Side-chain swaps in a nanobody against the immunity protein Imm1

The target was the immunity protein Imm1: MVATDSDRTVENPSRTQLHDILADMSFNAPFVIVDRLGGPEPGDYYIQVHLDEDVDPADGHSYIIEFRDGGPDAHFRATTSDDAPWDSVCSPAFDTVVKVVQDWAFQREGWRTALPWEQVRFDS

The starting binder was a nanobody of 121 residues: EVQLVESGGGVVQPGGSLRLSCAASGFTSHDLYMSWVRQAPGKGPEWVSSIHLYIGSKLYADSVKGRFTISRDNSKNTLYLQMNSLRPEDTALYYCARDKLAGYWDPSDYSSQGTLVTVSS

Modelled complex:
Amino acid sequence: MVATDSDRTVENPSRTQLHDILADMSFNAPFVIVDRLGGPEPGDYYIQVHLDEDVDPADGHSYIIEFRDGGPDAHFRATTSDDAPWDSVCSPAFDTVVKVVQDWAFQREGWRTALPWEQVRFDS
Amino acid sequence: EVQLVESGGGVVQPGGSLRLSCAASGFTSHDLYMSWVRQAPGKGPEWVSSIHLYIGSKLYADSVKGRFTISRDNSKNTLYLQMNSLRPEDTALYYCARDKLAGYWDPSDYSSQGTLVTVSS
């Protein structure tokens, strides 16, 4: 398993390392990608988080999350946000993102229902 | 500023092949996907294919699956579209685009005329 942002790659990240790389997201490094590796195709099982750059950080936290679950027909997206200012030490949206990524990475229950996942449709 | 320059279009017979190229400069670390988008005469834009810039996941519209192959040369920031078994309905102006989302494009992100593909007998 590999976690990647714009600057670094973390091999076999712990739950704490996943938290820390997600916490380090900023406008200069606005994404984290976690690839579980081991599918027959490159990136068959990955999750990514991107800052929603259309949201002013003074107005709150907003994240766009996508995951792929075994192939191009199993591609899903969700958004989660809150009104906590970017400099707040408490962000429910951030806490949700961390829990989803950790639980997805370690194959725990609950992450599939923690966000309003929609299948991405590429023909519309 | 990101610059995208498409090339490789032309006139080809049905069943023929073409390879499109997109040279990109000034990529930002914010984009996660590159895509091909096409616009046929008198129609709106249609997404064709996307590739993830970091992990290489590929996505195709149903209309092109099995005929088109997207690829990227990481060392040259060049995107390719190999188009095989071309049909008259593939006739369009082809653009490349970049975005943080798969299957998505913002009209303000492309700065070129695209490359024209004409499939006719």
């Amino acid at each position: 398993m590999v976690a990647t942002d714009s600057d670094r790659t973390v091999e076999n990240p712990s739950r704490t390392q996943l938290h820390d790389i997600l916490a380090d997201m900023s406008f200069n490094a606005p994404f984290v990608i976690v690839d579980r590796l081991g599918g027959p195709e490159p990136g068959d099982y990955y999750i990514q988080v991107h800052l929603d750059e259309d949201v002013d950080p003074a107005d709150g936290h907003s994240y766009i999350i996508e995951f792929r679950d075994g192939g191009p027909d199993a591609h899903f997206r969700a958004t989660t946000s809150d009104d906590a200012p970017w400099d707040s030490v408490c962000s429910p949206a951030f806490d949700t993102v961390v829990k989803v990524v950790q639980d997805w990475a370690f194959q725990r229950e609950g992450w599939r229902t923690a966000l309003p996942w929609e299948q991405v449709r590429f023909d519309s | 500023e990101v610059q995208l320059v498409e090339s490789g279009g032309g006139v080809v017979q049905p069943g023929g092949s073409l390879r499109l190229s997109c040279a990109a400069s000034g990529f930002t670390s914010h984009d996660l996907y590159m895509s091909w988008v096409r616009q046929a005469p008198g129609k709106g834009p249609e997404w064709v294919s996307s590739i993830h810039l970091y992990i290489g996941s590929k996505l195709y519209a149903d209309s092109v699956k099995g005929r088109f192959t997207i690829s990227r040369d990481n060392s040259k920031n060049t995107l390719y579209l190999q188009m095989n078994s071309l049909r008259p309905e593939d006739t369009a102006l082809y653009y490349c685009a970049r975005d943080k989302l798969a299957g998505y494009w913002d009209p303000s992100d492309y700065s070129s005329q695209g490359t024209l593909v004409t499939v006719s007998s």

The site lay across the target's strands, where F31, I33, Y46 and I64 sat among polar residues such as Q48, H50, E66, R68 and R77. Target loops added G43, E53 and F122. Numbering runs sequentially along each chain and follows no antibody scheme. Binding was never measured, and every structure and outcome here is a computed prediction. Each mutant was made from the template, meaning the best design up to that point.

The first mutant combined I55R and A102Y. Binder I55 had rested on target Y46, while A102 touched target F122 and hydrogen-bonded through its backbone to target R77. The mutant scored far below the template and could not be placed reliably on Imm1. Either larger side chain may have crowded the interface.

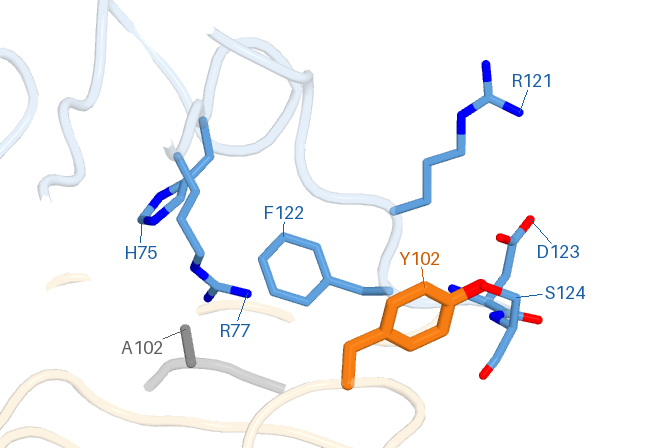
A102Y laid onto the template's pose near target R77 and F122, with the old side chain gray, the new one orange and target residues blue. Each close-up shows one of several predicted models, with close polar atoms joined by dashes; the text follows the consensus of the predictions, so the two can differ.

Next came H30S with S57A. Binder H30 had contacted target F27, P30, H50 and E53, whereas S57 only grazed target P42, G43, Y46 and R68. This pair scored about level with the template and was set aside. S30 kept just the backbone hydrogen bond to target H50, and binder A57 and I55 settled against target G43. Both swaps may have been mild, or their effects may have cancelled.

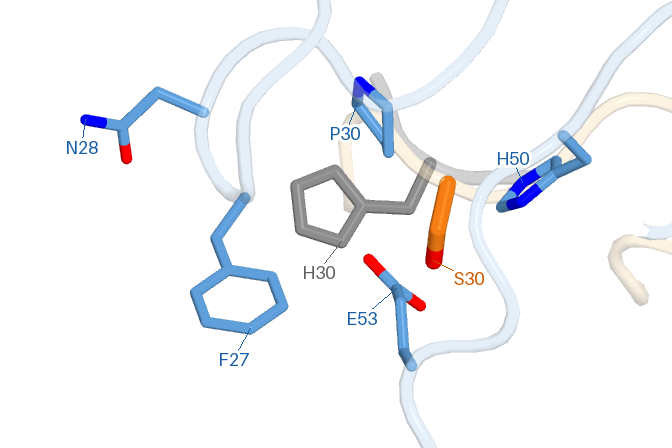
H30S beside target F27, P30, H50 and E53.

H52N and L101V altered a histidine that lay against target I33 and Y46 and hydrogen-bonded to Q48, and a leucine that covered target I64 and R77. Together they underperformed badly in silico, leaving no dependable binding mode. Shorter side chains probably could not reach the strands as well, though neither swap was tested alone.

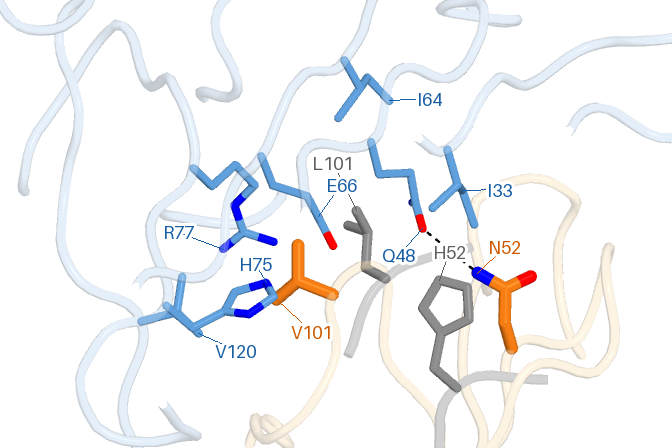
H52N and L101V among target I33, Q48, I64 and R77.

H30S was then made by itself, removing the ring that touched target P30 and hydrogen-bonded to target E53 and the F27 backbone. It roughly matched the template, which stayed in place. The backbone bond to target H50 survived, while binder L32 reached target Q48 and binder I55 reached target G43. The histidine side chain apparently contributed little, despite its contacts.

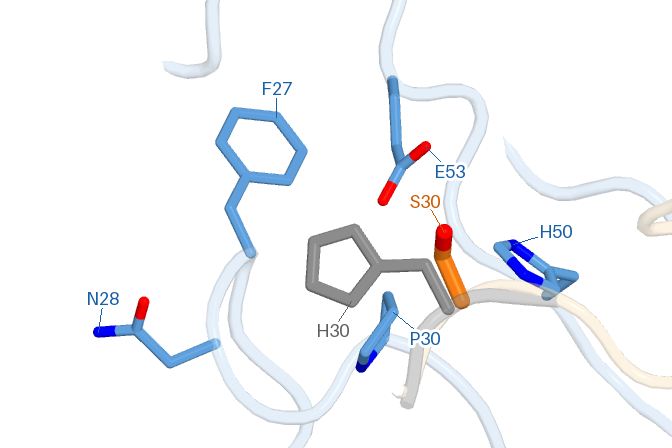
H30S alone, with target F27, P30, H50 and E53.

Y33L and S57R replaced the tyrosine that hydrogen-bonded to target Y46 and E66 and the serine that skirted target G43 and R68. The result scored far below the template, with no trustworthy pose. Losing the aromatic ring could have been responsible, as could bringing a long, positive side chain close to target R68.

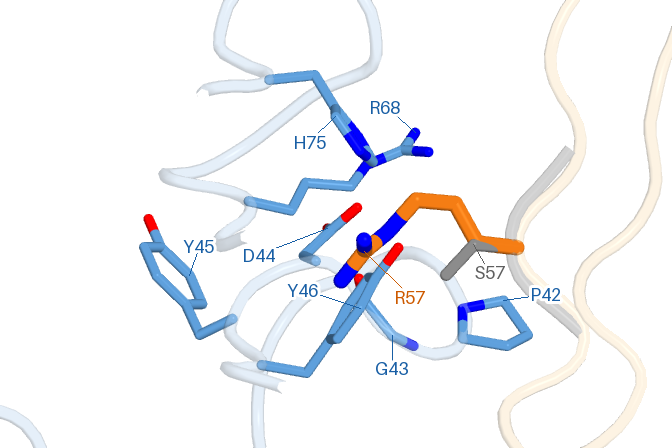
S57R laid onto the template's pose near target G43, Y46 and R68.

S57V put a small branched hydrocarbon in place of that same loosely engaged serine. It outperformed the template in silico and took over that role. Binder V57 sat against target G43, so the gain plausibly came from closer nonpolar contact with the backbone that a glycine leaves exposed.

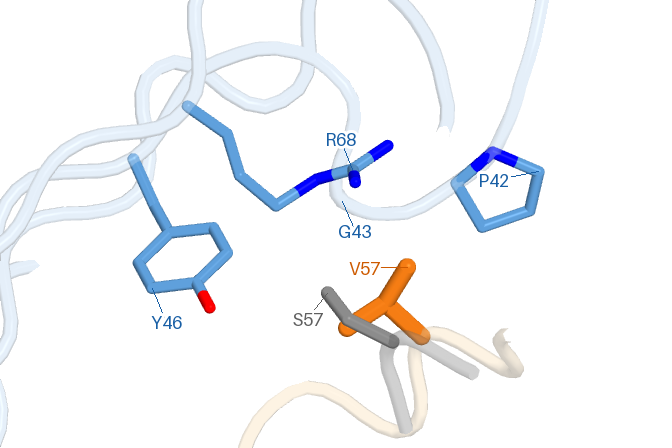
S57V beside target P42, G43, Y46 and R68.

V57A was paired with L59Q, changing the residues that touched target G43 and F122, respectively. This mutant scored above the template, and both swaps were carried forward. A57 met target G43 and Y46, while Q59 kept the contact with target F122 and added a hydrogen bond to target R68. The backbone of binder K58 also regained a bond to R68 that it had made in the starting design. Better engagement of that arginine was a likely cause, although the two swaps could not be separated.

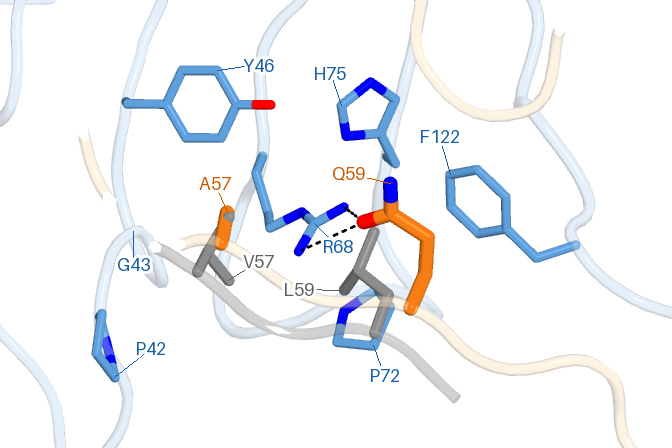
V57A and L59Q with target G43, Y46, R68 and F122.

K100Q removed the charge from a lysine that formed a salt bridge with target E53. It scored about the same, and the template kept its lysine. Q100 lay against target H50 and E53 and hydrogen-bonded to the latter, suggesting that a neutral donor could stand in for the charge.

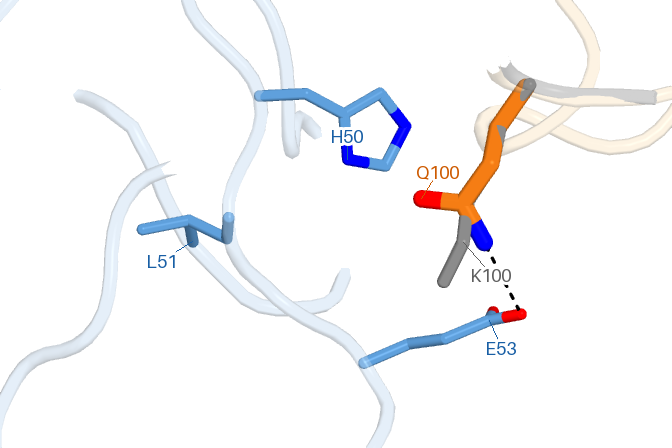
K100Q next to target H50 and E53.

Q59L and K100R changed the glutamine that contacted target R68 and F122 and the lysine paired with target E53. The mutant underperformed by a wide margin in silico. R100 formed salt bridges with target E53 and D54, but L59, lying on target P72 and F122, could not hydrogen-bond to R68. Contacts with target I33, H75 and D123 also disappeared elsewhere. The missing bond may have mattered, or the bulkier arginine may have unsettled the fit.

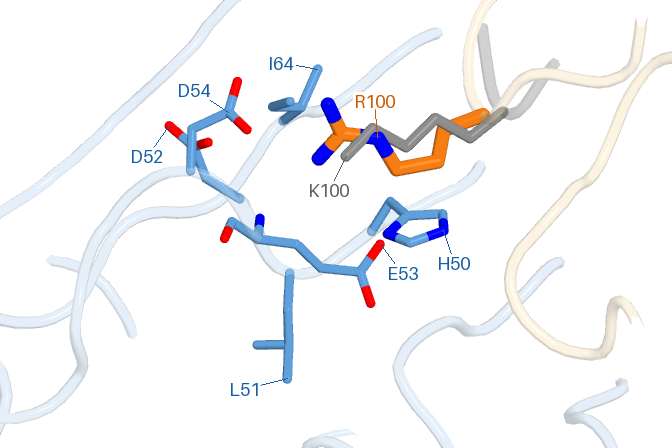
K100R near target H50, E53 and D54.

I55N introduced an amide where isoleucine had touched target I33, D35, G43 and Y46. It scored on a par with the template and was not kept. N55 gave up target I33 but held the other contacts and hydrogen-bonded to target D35, which looked like an even trade of nonpolar packing for a polar bond.

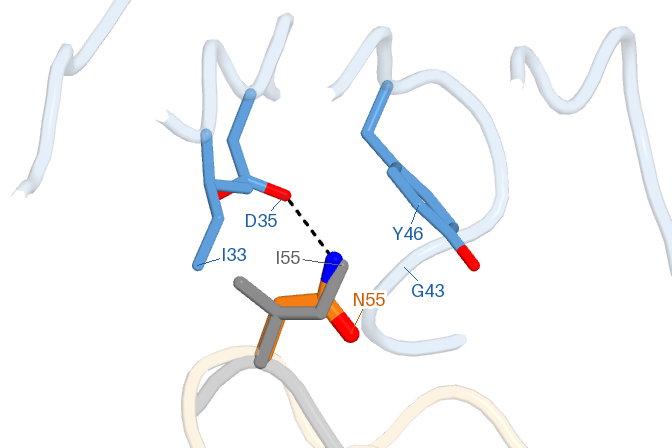
I55N among target I33, D35, G43 and Y46.

Y33F and I55V removed the hydroxyl that bonded to target Y46 and E66 and trimmed that same isoleucine. The pair outperformed the template in silico and replaced it. F33 made only glancing contact with the target. V55 stayed against target D35, G43 and Y46 and gained a main-chain hydrogen bond to the G43 backbone, while binder A57 reached target R68. The smaller residues may have let this binder loop seat more closely, though neither could be credited alone.

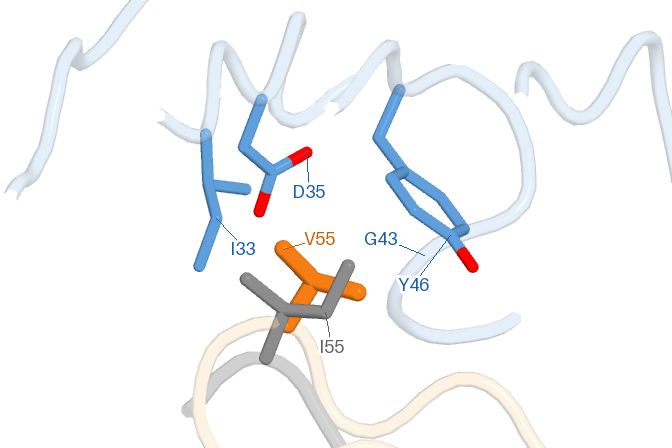
I55V among target I33, D35, G43 and Y46.

Y54R came with G103R. Binder Y54 had lain across target T4, F31 and I33, and G103 had just brushed target F122. The mutant scored far below the template, and the nanobody shifted on the site. R54 bonded to the backbone of target D5, R103 found no steady partner, and binder H30 and L32 lost their hold on target H50. Taking an aromatic ring off a hydrophobic patch was a plausible cause, as was losing the flexible glycine.

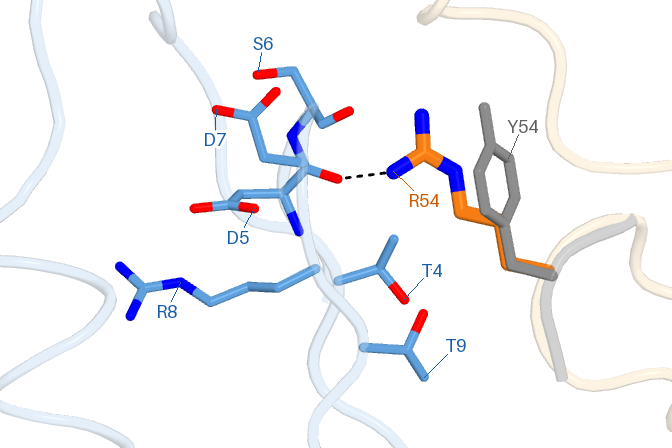
Y54R near target T4 and D5, with the old binder laid onto the new pose.

Y54H and A57V changed that tyrosine again, along with the alanine touching target G43, Y46 and R68. In silico, they underperformed severely. H54 kept target F31 and I33 but lost T4, and V57 lost target Y46. The hydrogen bonds from binder V55 to target G43, and from binder K58 and Q59 to target R68, all vanished. Valine, though preferable to serine earlier, may have been too bulky for the loop as it now sat.

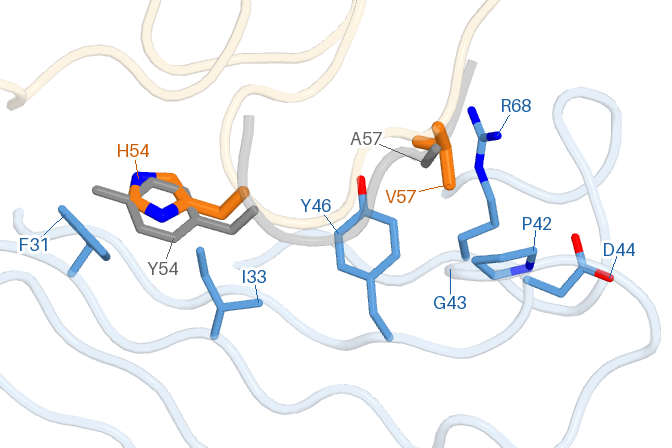
Y54H and A57V with target F31, I33, G43, Y46 and R68.

F33L and G56Y involved two residues in only faint contact, F33 with target Y46, Q48 and E66, and G56 with target P42. The mutant scored far below the template and yielded no reliable complex. The contacts did not explain this. The ring at 33 may have supported the binder's own structure, or the loop may have needed glycine's backbone freedom.

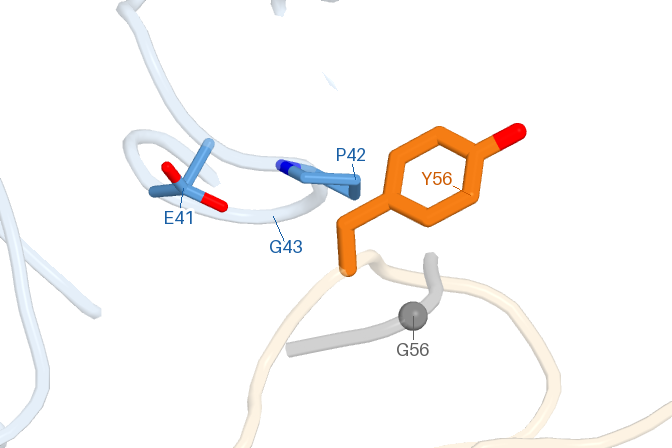
G56Y laid onto the template's pose beside target E41, P42 and G43.

V55L and Q59L replaced the residues that hydrogen-bonded to target G43 and R68, respectively. This combination greatly underperformed in silico. L55 reached target I33 and L59 lay on target H75 and F122, but both hydrogen bonds were gone, and binder A57 came off target Y46. Extra nonpolar contact apparently could not make up for those losses.

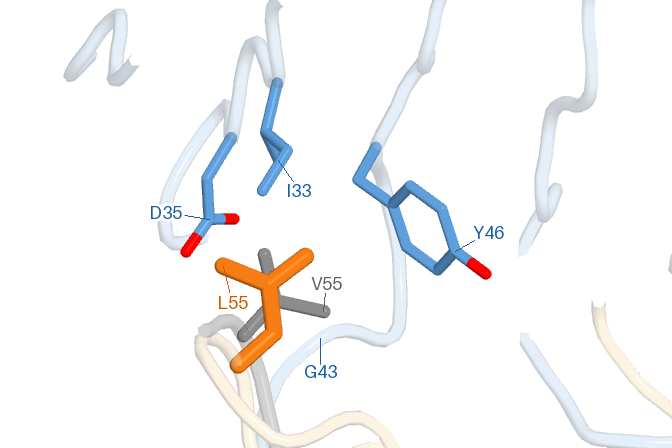
V55L among target I33, D35, G43 and Y46.

L32V and A57V shortened a leucine spanning target F31, I33, Q48 and H50 and enlarged the alanine against target G43, Y46 and R68. They scored far below the template. V32 retained only target F31, V57 again lost target Y46, and binder K58 lost its backbone bond to target R68. Too little reach at 32 and too much bulk at 57 could both have contributed.

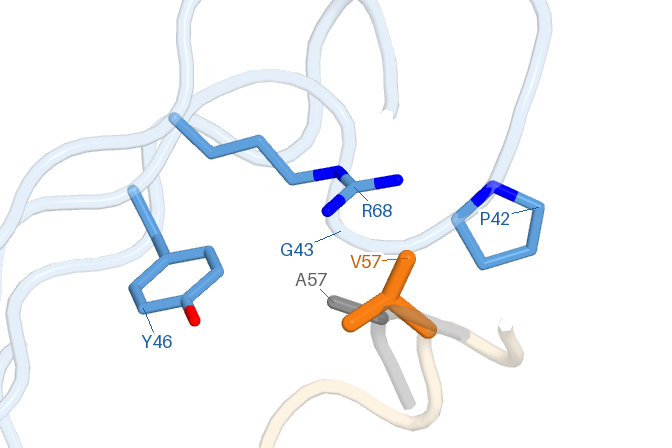
A57V beside target P42, G43, Y46 and R68.

The best design overall carried Y33F, I55V, S57A and L59Q, and it scored far above the start with a confidently predicted interface. Its sequence was: EVQLVESGGGVVQPGGSLRLSCAASGFTSHDLFMSWVRQAPGKGPEWVSSIHLYVGAKQYADSVKGRFTISRDNSKNTLYLQMNSLRPEDTALYYCARDKLAGYWDPSDYSSQGTLVTVSS

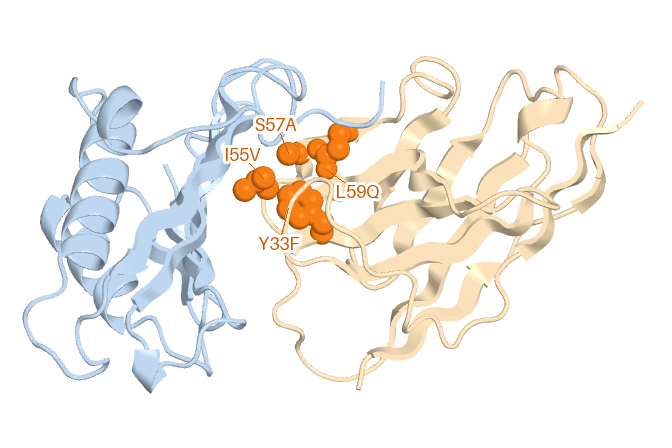
The whole final complex, with the target pale blue, the binder pale orange and the side chains that differ from the start as orange spheres.

Taken together, the predictions favored a binder that covered target F31 and I33 with leucine at 32 and tyrosine at 54. They also favored keeping binder H52 against target Y46 and Q48, and binder L101 and A102 by target I64, R77 and F122. The gains came with a compact valine at 55 and alanine at 57 near target G43 and Y46, a glutamine at 59 to hydrogen-bond with target R68, and an aromatic ring at 33 that needed no hydroxyl. The binder tolerated serine at 30, asparagine at 55 and glutamine at 100.

The predictions disfavored shortening binder residues 32, 52 and 101, putting leucine at 33 or 59, replacing the tyrosine at 54, and adding bulk at 55 to 57, 100, 102 or 103. Those warnings all came from paired swaps, so each is tentative for any single position. The most consistent preference was for side chains that preserved the modelled hydrogen bonds to target G43 and R68.